A tyrosine on one of the helices of KlcA, a bacterial antirestriction protein, sits at the centre of the site addressed here, with hydrophobic side chains to one side and acidic ones nearby. The binder is a nanobody. Structures and binding outcomes alike come from computation, and none is measured.

Target sequence: MHQQETLLSPITATLVPDFRRLSVLPRYFGHHMIAVEGAIYDALREICNAYHGGYWEYYELSNGAFFMAPTGADNFTLTCAGNYFQGELSAEATGIVASLLGINRALWAFRTQQLDDRFYGLREFAIHHPEAVQIMAAID

Starting nanobody: QVQLVESGGALVQPGGSLRLSCAASGFEFHYALIRWYRQAPGKEREWVAGMMIMFNQISYEDSVKGRFTISRDDARNTVYLQMNSLKPEDTAVYYCNVRTTGSYWGQGTQVTVSS

This is the structural model for those sequences.
């Protein structure tokens, strides 16, 4: 990545309206969309004992990446066994964590350029997020 | 300004061993996805092994599992591919790829397995 794009084009997130939800996952993940979506849900179940499903909001990022975030609470308590992280994050930050973990699982399974791009595009958004310290600690 | 230098390629007999090195600079090593690929003449470049330090992940192509081992030296920002029980079908140019925000390739190192 050259420095020009980071400085001149901040990454923005746009909520996907309900009428576009069926088309957005194939746009970002193609043939792997079901596997990616499932991996994201699984990732949250593993790190959030209180999570038992529910409605998720979808977000498009201006750099071509994507994340989804759970609803139903303003904050979620995450417990990450692998790195001993424990903390409370907003629903949006929780979604970024789950999406990074789930997309990461998919990129090892399918090894496509598209999945690499989605992962590193979302990471770029995550490192500049207001909760970046907690997001990066949770996935580290 | 990412720079990658592969080394260690050589001619070896079947059953032999080699250790490839990928010395890397210009990026945060912890957050990189580092992969070894290989390309035999007339074939597409194929994935061999990969490592992501942030998630403590290592994975191998099925044909090399048990024979190849990826490892790292964080102090030197270097990734290694230890190749044991080499076979003629392992003959290829081996490339190191580093993925961060961008994707970067080294020049490749030739491995030839021949009796």
């Amino acid at each position: 990545m050259h420095q020009q794009e980071t400085l001149l084009s901040p990454i923005t997130a746009t909520l996907v309206p309900d009428f576009r939800r069926l088309s957005v996952l194939p746009r970002y993940f193609g043939h792997h969309m079901i596997a990616v979506e499932g991996a994201i849900y699984d990732a949250l179940r593993e790190i959030c004992n209180a999570y038992h499903g529910g409605y998720w909001e979808y977000y498009e990022l201006s750099n071509g990446a994507f994340f989804m975030a759970p609803t139903g609470a303003d904050n979620f308590t995450l417990t990450c066994a692998g790195n001993y992280f424990q903390g409370e994050l907003s629903a949006e930050a929780t979604g970024i964590v789950a999406s990074l973990l789930g997309i990461n699982r998919a990129l090892w399974a399918f090894r496509t350029q598209q999945l690499d791009d989605r992962f590193y595009g979302l990471r770029e958004f995550a490192i500049h997020h207001p909760e970046a310290v907690q997001i990066m600690a949770a996935i580290d | 300004q990412v720079q990658l230098v592969e080394s260690g390629g050589a001619l070896v007999q079947p059953g032999g061993s080699l250790r490839l090195s990928c010395a890397a600079s210009g990026f945060e090593f912890h957050y990189a996805l580092i992969r070894w690929y290989r390309q035999a003449p007339g074939k597409e470049r194929e994935w061999v092994a990969g490592m992501m330090i942030m998630f403590n992940q290592i994975s191998y192509e099925d044909s090399v599992k048990g024979r190849f081992t990826i490892s790292r030296d964080d102090a030197r920002n270097t990734v290694y591919l230890q190749m044991n029980s080499l076979k003629p079908e392992d003959t290829a140019v081996y490339y190191c790829n580093v993925r961060t925000t961008g994707s970067y390739w080294g020049q490749g190192t030739q491995v030839t397995v021949s009796s």

Numbering is sequential along each chain, without an antibody scheme. Each trial modifies the parent sequence, meaning the best design so far.

In trial 1, the binder replacement Leu33→Arg is predicted to weaken binding greatly. Leu33, in CDR1, rests against target Trp108 and Tyr120, and the variant cannot be placed reliably. A charged side chain probably suits this aromatic surface poorly.

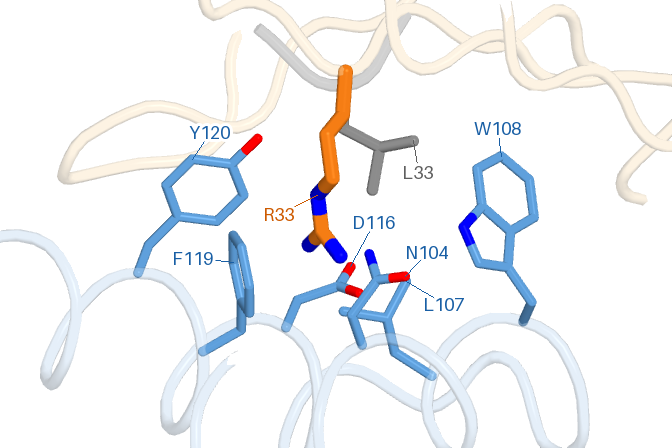
Leu33→Arg overlaid on the parent pose near target Trp108 and Tyr120, with the old side chain gray, the new one orange and target residues blue. In every panel, a dashed line is a polar contact in that particular model; the discussion ignores those that don't recur across predictions.

Trial 2, Met54→Leu/Phe55→Tyr in CDR2, scores far below the parent sequence. Met54 contacts target Phe119, Ile139 and Asp140, while Phe55 lies against Leu101, Asn104, Phe119 and Ile139. No dependable complex emerges. Burying a hydroxyl in this largely nonpolar patch could be costly, but the trial does not separate the two replacements.

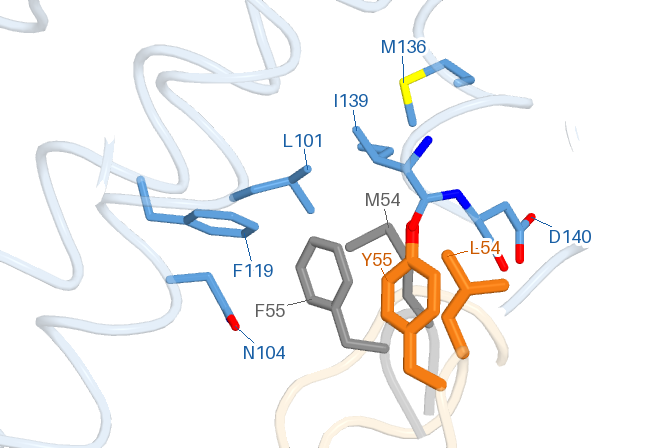
Met54→Leu/Phe55→Tyr overlaid on the parent pose near target Leu101, Phe119 and Ile139.

With Tyr31→His/Ile53→Pro, trial 3 gives a better predicted binder, which becomes the parent sequence. In CDR1, His31 keeps the backbone hydrogen bond to target Tyr120 and the packing against Arg123, gives up Met136, and adds a hydrogen bond to Arg123. Neither residue at CDR2 position 53 makes a lasting target contact in this comparison, although proline may stiffen the loop. Either replacement could be responsible.

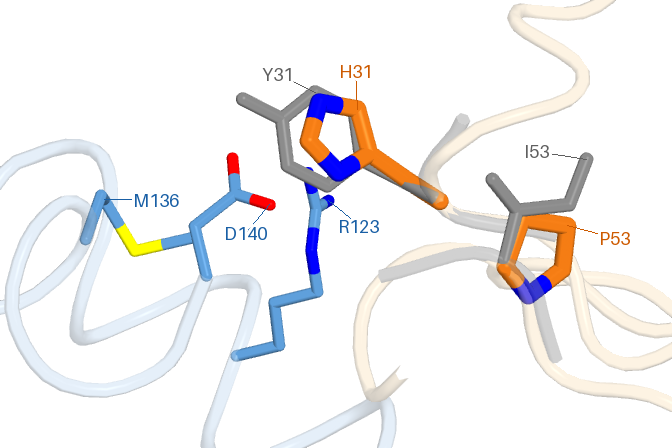
Tyr31→His/Ile53→Pro with target Arg123, Met136 and Asp140.

Predicted affinity is much lower for Met51→Asn in trial 4. This CDR2 methionine only grazes target Trp108, so direct contacts do not explain why the variant lacks a reliable pose. Its hydrophobic side chain may support the loop from within.

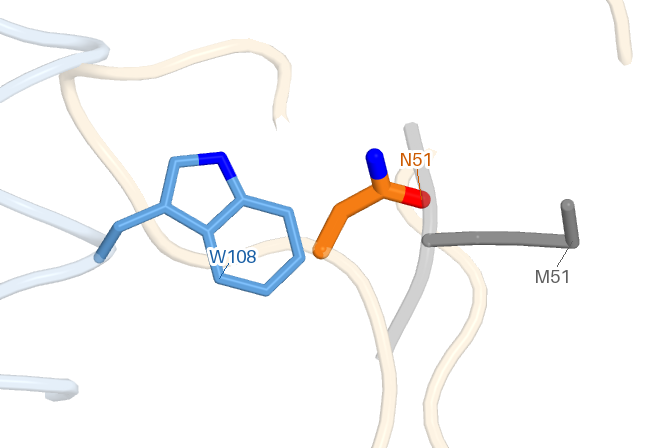
Met51→Asn overlaid on the parent pose beside target Trp108.

Trial 5, Arg35→Asn, is predicted to be very harmful. Arg35 of CDR1 forms a salt bridge with target Asp116, whereas the variant has no well-defined binding position. Asparagine is shorter and neutral, and cannot supply that charge pairing.

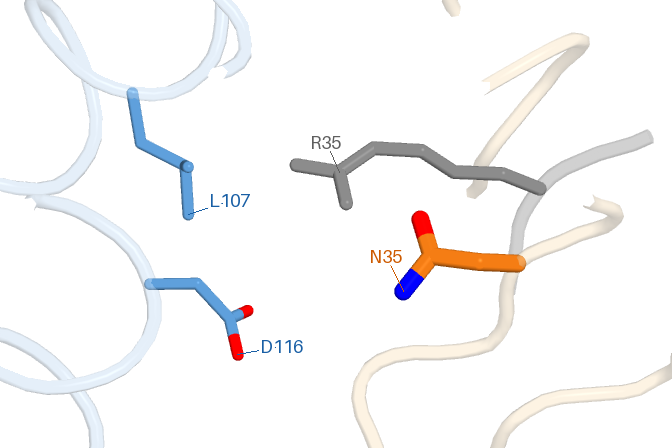
Arg35→Asn with target Leu107 and Asp116.

In trial 6, Met54→Leu alone is predicted to strengthen binding and is carried forward. In the current parent sequence Met54 touches only target Phe119, while leucine reaches Leu101, Asn104, Phe119 and Ile139 and adds a backbone hydrogen bond to Asn104. Its forked tip appears to fill the hollow better.

The surrounding contacts also shift. Binder His31 gains target Ile139 and a hydrogen bond to Asp140, and binder Arg35 gains Arg111. Binder Leu33, Met52 and Phe55 lose target Trp108, Phe119 and Asn104, respectively. The result points to Phe55→Tyr as the liability in trial 2, although the parent sequences differ.

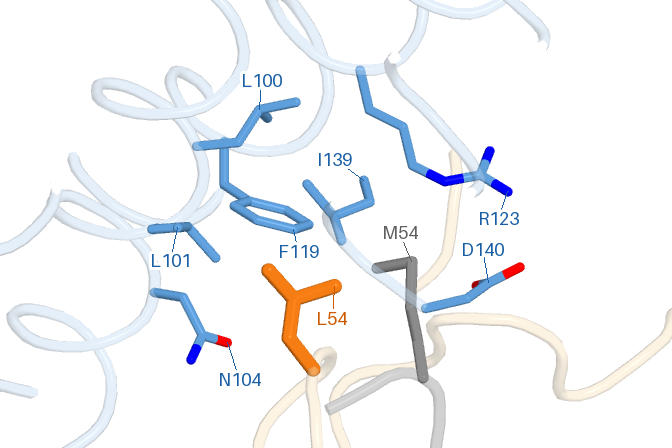
Met54→Leu with target Leu101, Asn104, Phe119 and Ile139.

Leu54→Ile, in trial 7, yields a much poorer predicted binder. Isoleucine contacts only target Ile139 and Asp140, losing Leu101, Phe119 and Asn104 along with the hydrogen bond, and the surrounding shifts of trial 6 reverse. The two residues are isomers, so shape is the likely cause: branching next to the backbone may keep isoleucine out of the hollow.

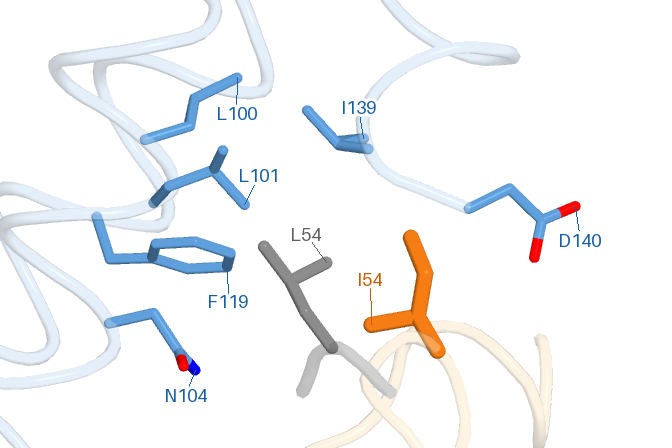
Leu54→Ile with target Asn104, Phe119, Ile139 and Asp140.

Trial 8, Arg35→Ser, scores well below the parent sequence. Arginine now both pairs with target Asp116 and lies against Arg111, and the serine variant finds no convincing pose. A small hydroxyl-bearing side chain presumably replaces neither the reach nor the charge.

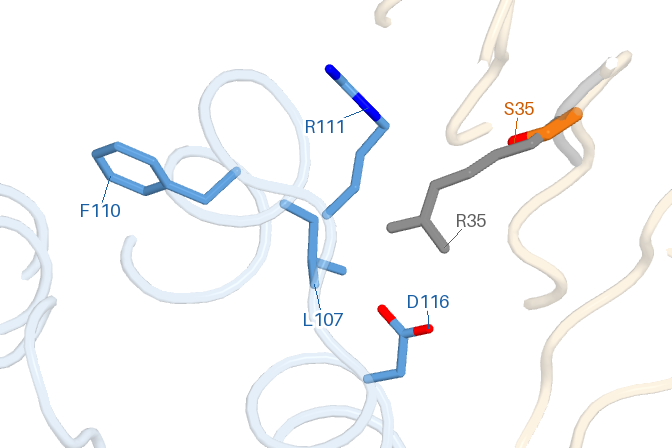
Arg35→Ser overlaid on the parent pose near target Arg111 and Asp116.

In trial 9, Leu33→Val is predicted to weaken binding sharply. Leucine packs against target Tyr120 and holds it through a backbone hydrogen bond, while the variant's placement is uncertain. Valine is also nonpolar, but may be too short to cover the ring.

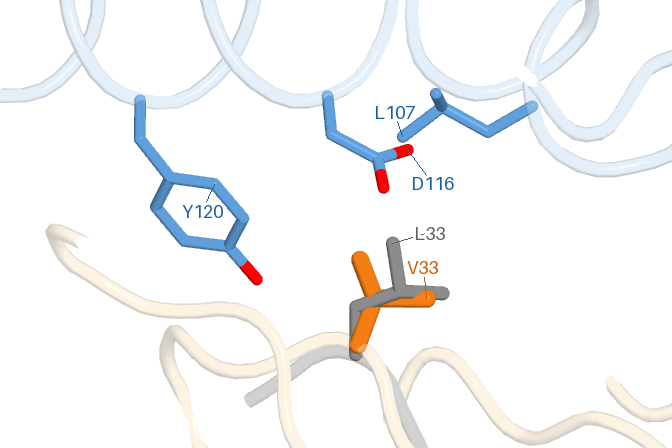
Leu33→Val overlaid on the parent pose near target Leu107 and Tyr120.

For Leu54→Phe, trial 10, predicted affinity is far lower. No reliable complex replaces the fit of leucine among target Leu101, Asn104, Phe119 and Ile139. The rigid ring is probably too bulky for a space that accepts leucine and, less well, flexible methionine.

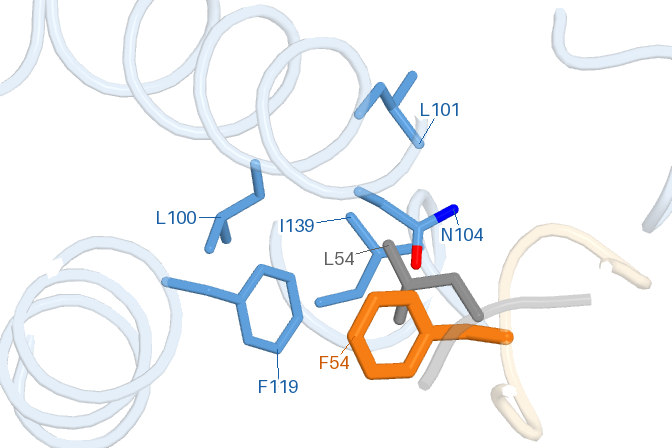
Leu54→Phe overlaid on the parent pose near target Leu101, Asn104, Phe119 and Ile139.

Thr100→Leu makes a considerably poorer predicted binder in trial 11. Thr100, in CDR3, only brushes target Tyr120, so its contacts do not account for the loss of a dependable pose. Leucine might disturb the loop carrying binder Arg99, which engages target Asp116, Asp117 and Tyr120.

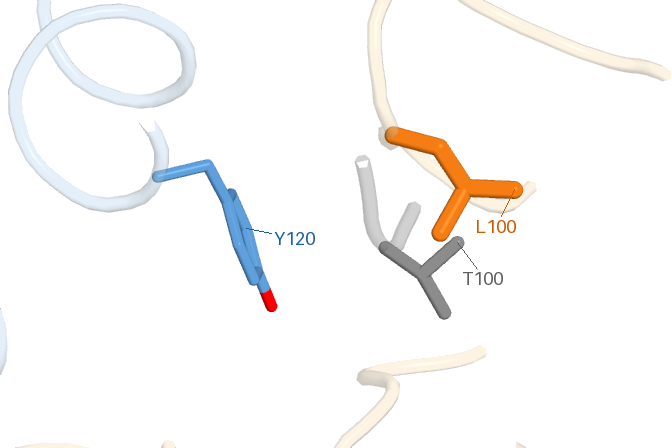
Thr100→Leu overlaid on the parent pose beside target Tyr120.

Trial 12, Arg35→Met, is predicted to be strongly harmful. The variant has no trustworthy pose in place of arginine's contacts with target Arg111 and Asp116. Methionine keeps much of the length without the charge, so the three replacements at this position together suggest that the salt bridge matters.

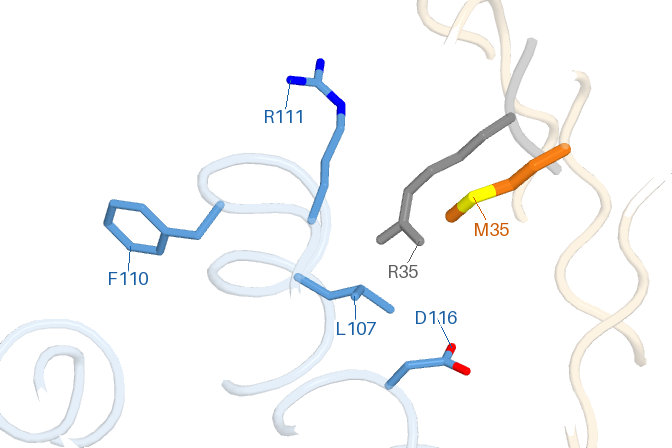
Arg35→Met with target Arg111 and Asp116.

Ile58→Glu scores above the parent sequence in trial 13 and is retained. Both residues at this CDR2 position make the same backbone hydrogen bond to target Trp108, so the contacts leave the gain unexplained. Glutamate may simply suit a position facing solvent.

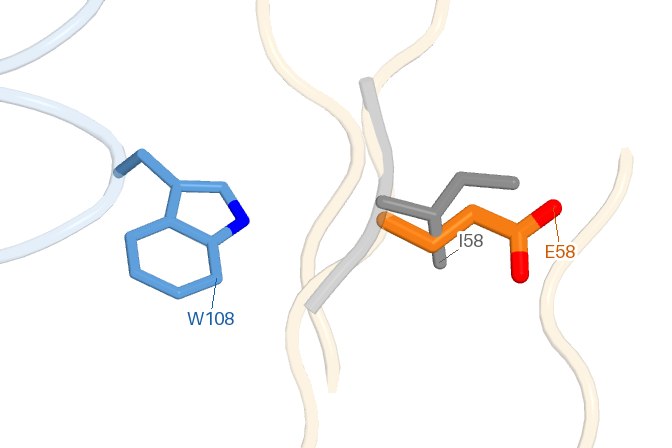
Ile58→Glu with target Trp108.

In trial 14, Leu54→Arg/Thr100→Ser is predicted to weaken binding severely. The variant cannot be positioned with confidence. Arginine brings charge to the hollow lined by target Leu101, Phe119 and Ile139, and is the likelier cause because Thr100 hardly meets Tyr120. Serine is not tested alone, however, and position 100 has already proved sensitive.

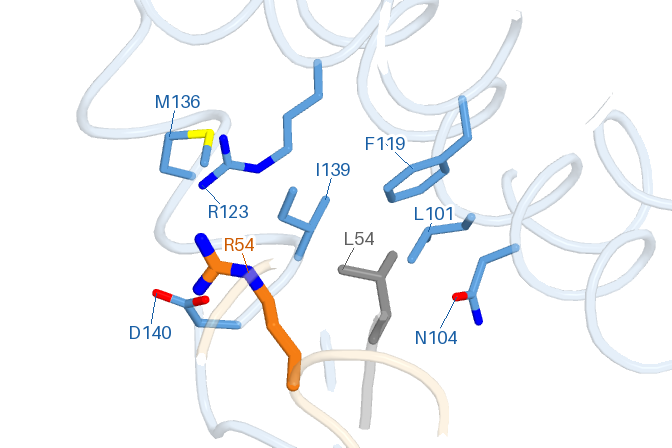
Leu54→Arg overlaid on the parent pose near target Leu101, Phe119 and Ile139.

Ala32→Val, in trial 15, is predicted to be harmless but no improvement, and the parent sequence stays. Both CDR1 residues make only glancing contact with target Tyr120, so the added methyl groups apparently find little to pack against.

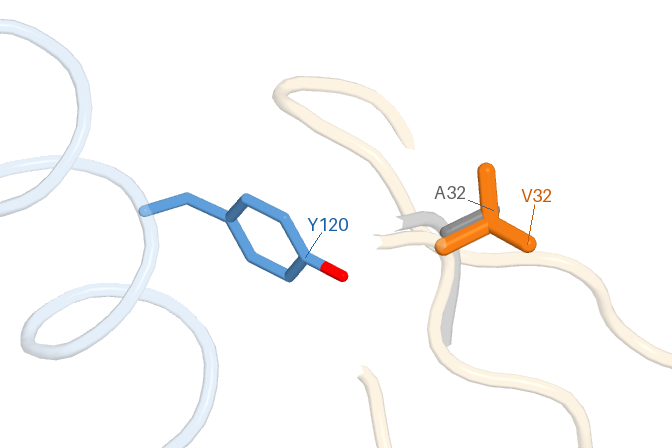
Ala32→Val with target Tyr120.

Trial 16, Leu33→Tyr, scores about level with the parent sequence and is not adopted. Tyrosine keeps both interactions with target Tyr120 and adds Leu107. Binder Arg99 gains a salt bridge to target Asp116, while binder Arg35 and Pro53 lose target Arg111 and Leu107, respectively. These exchanges may cancel. Given the arginine and valine results, position 33 seems to need an uncharged side chain large enough to cover Tyr120.

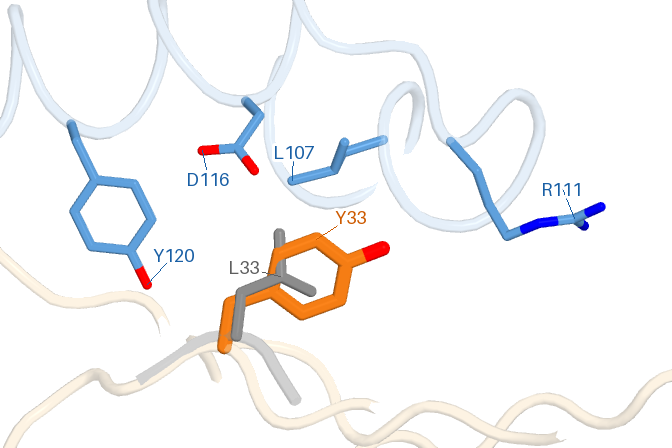
Leu33→Tyr with target Leu107, Arg111, Asp116 and Tyr120.

With Thr100→Val in trial 17, predicted affinity is essentially unchanged, and threonine is kept. Valine likewise only skims target Tyr120. It shares threonine's compact branched shape, which leucine does not, suggesting that shape matters more here than the hydroxyl.

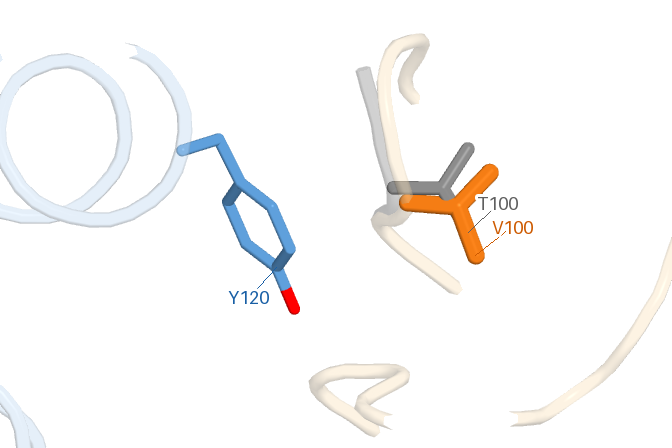
Thr100→Val with target Tyr120.

The best design overall is that of trial 13, carrying Tyr31→His/Ile53→Pro/Met54→Leu/Ile58→Glu. It is a far better predicted binder than the starting nanobody, and its interface is modelled with confidence.

Final nanobody: QVQLVESGGALVQPGGSLRLSCAASGFEFHHALIRWYRQAPGKEREWVAGMMPLFNQESYEDSVKGRFTISRDDARNTVYLQMNSLKPEDTAVYYCNVRTTGSYWGQGTQVTVSS

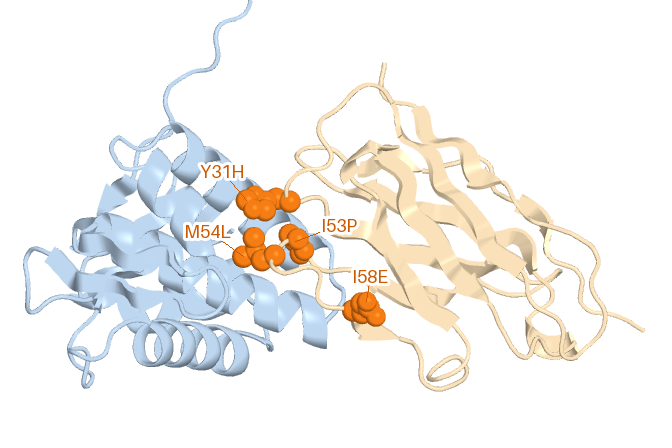
The final complex, with the target pale blue, the binder pale orange and side chains that differ from the start as orange spheres.

The predictions favor a binder that surrounds target Tyr120, with backbone hydrogen bonds from positions 31, 33 and 99 and packing from Arg99 and a leucine or tyrosine at 33. They favor positive charge opposite the acidic pair, with binder Arg35 bridging to target Asp116 and binder Arg99, which is never varied, to Asp117. At the edge, binder His30 and His31 hydrogen-bond to target Asp140, and His31 also to Arg123.

The hollow formed by target Leu101, Asn104, Phe119 and Ile139 is best filled by leucine at binder position 54, with Phe55 alongside. Binder Met52 and Pro53 extend the nonpolar contact over target Leu107, and Met52 and Ser59 meet Trp108. Glutamate is preferred to isoleucine at 58, and threonine or valine suits 100.

The predictions argue against neutral replacements of binder Arg35, arginine or valine at 33, isoleucine or phenylalanine at 54, asparagine at 51 and leucine at 100. Tyrosine at 55 and arginine at 54 are also suspect, although each is tested only together with another replacement.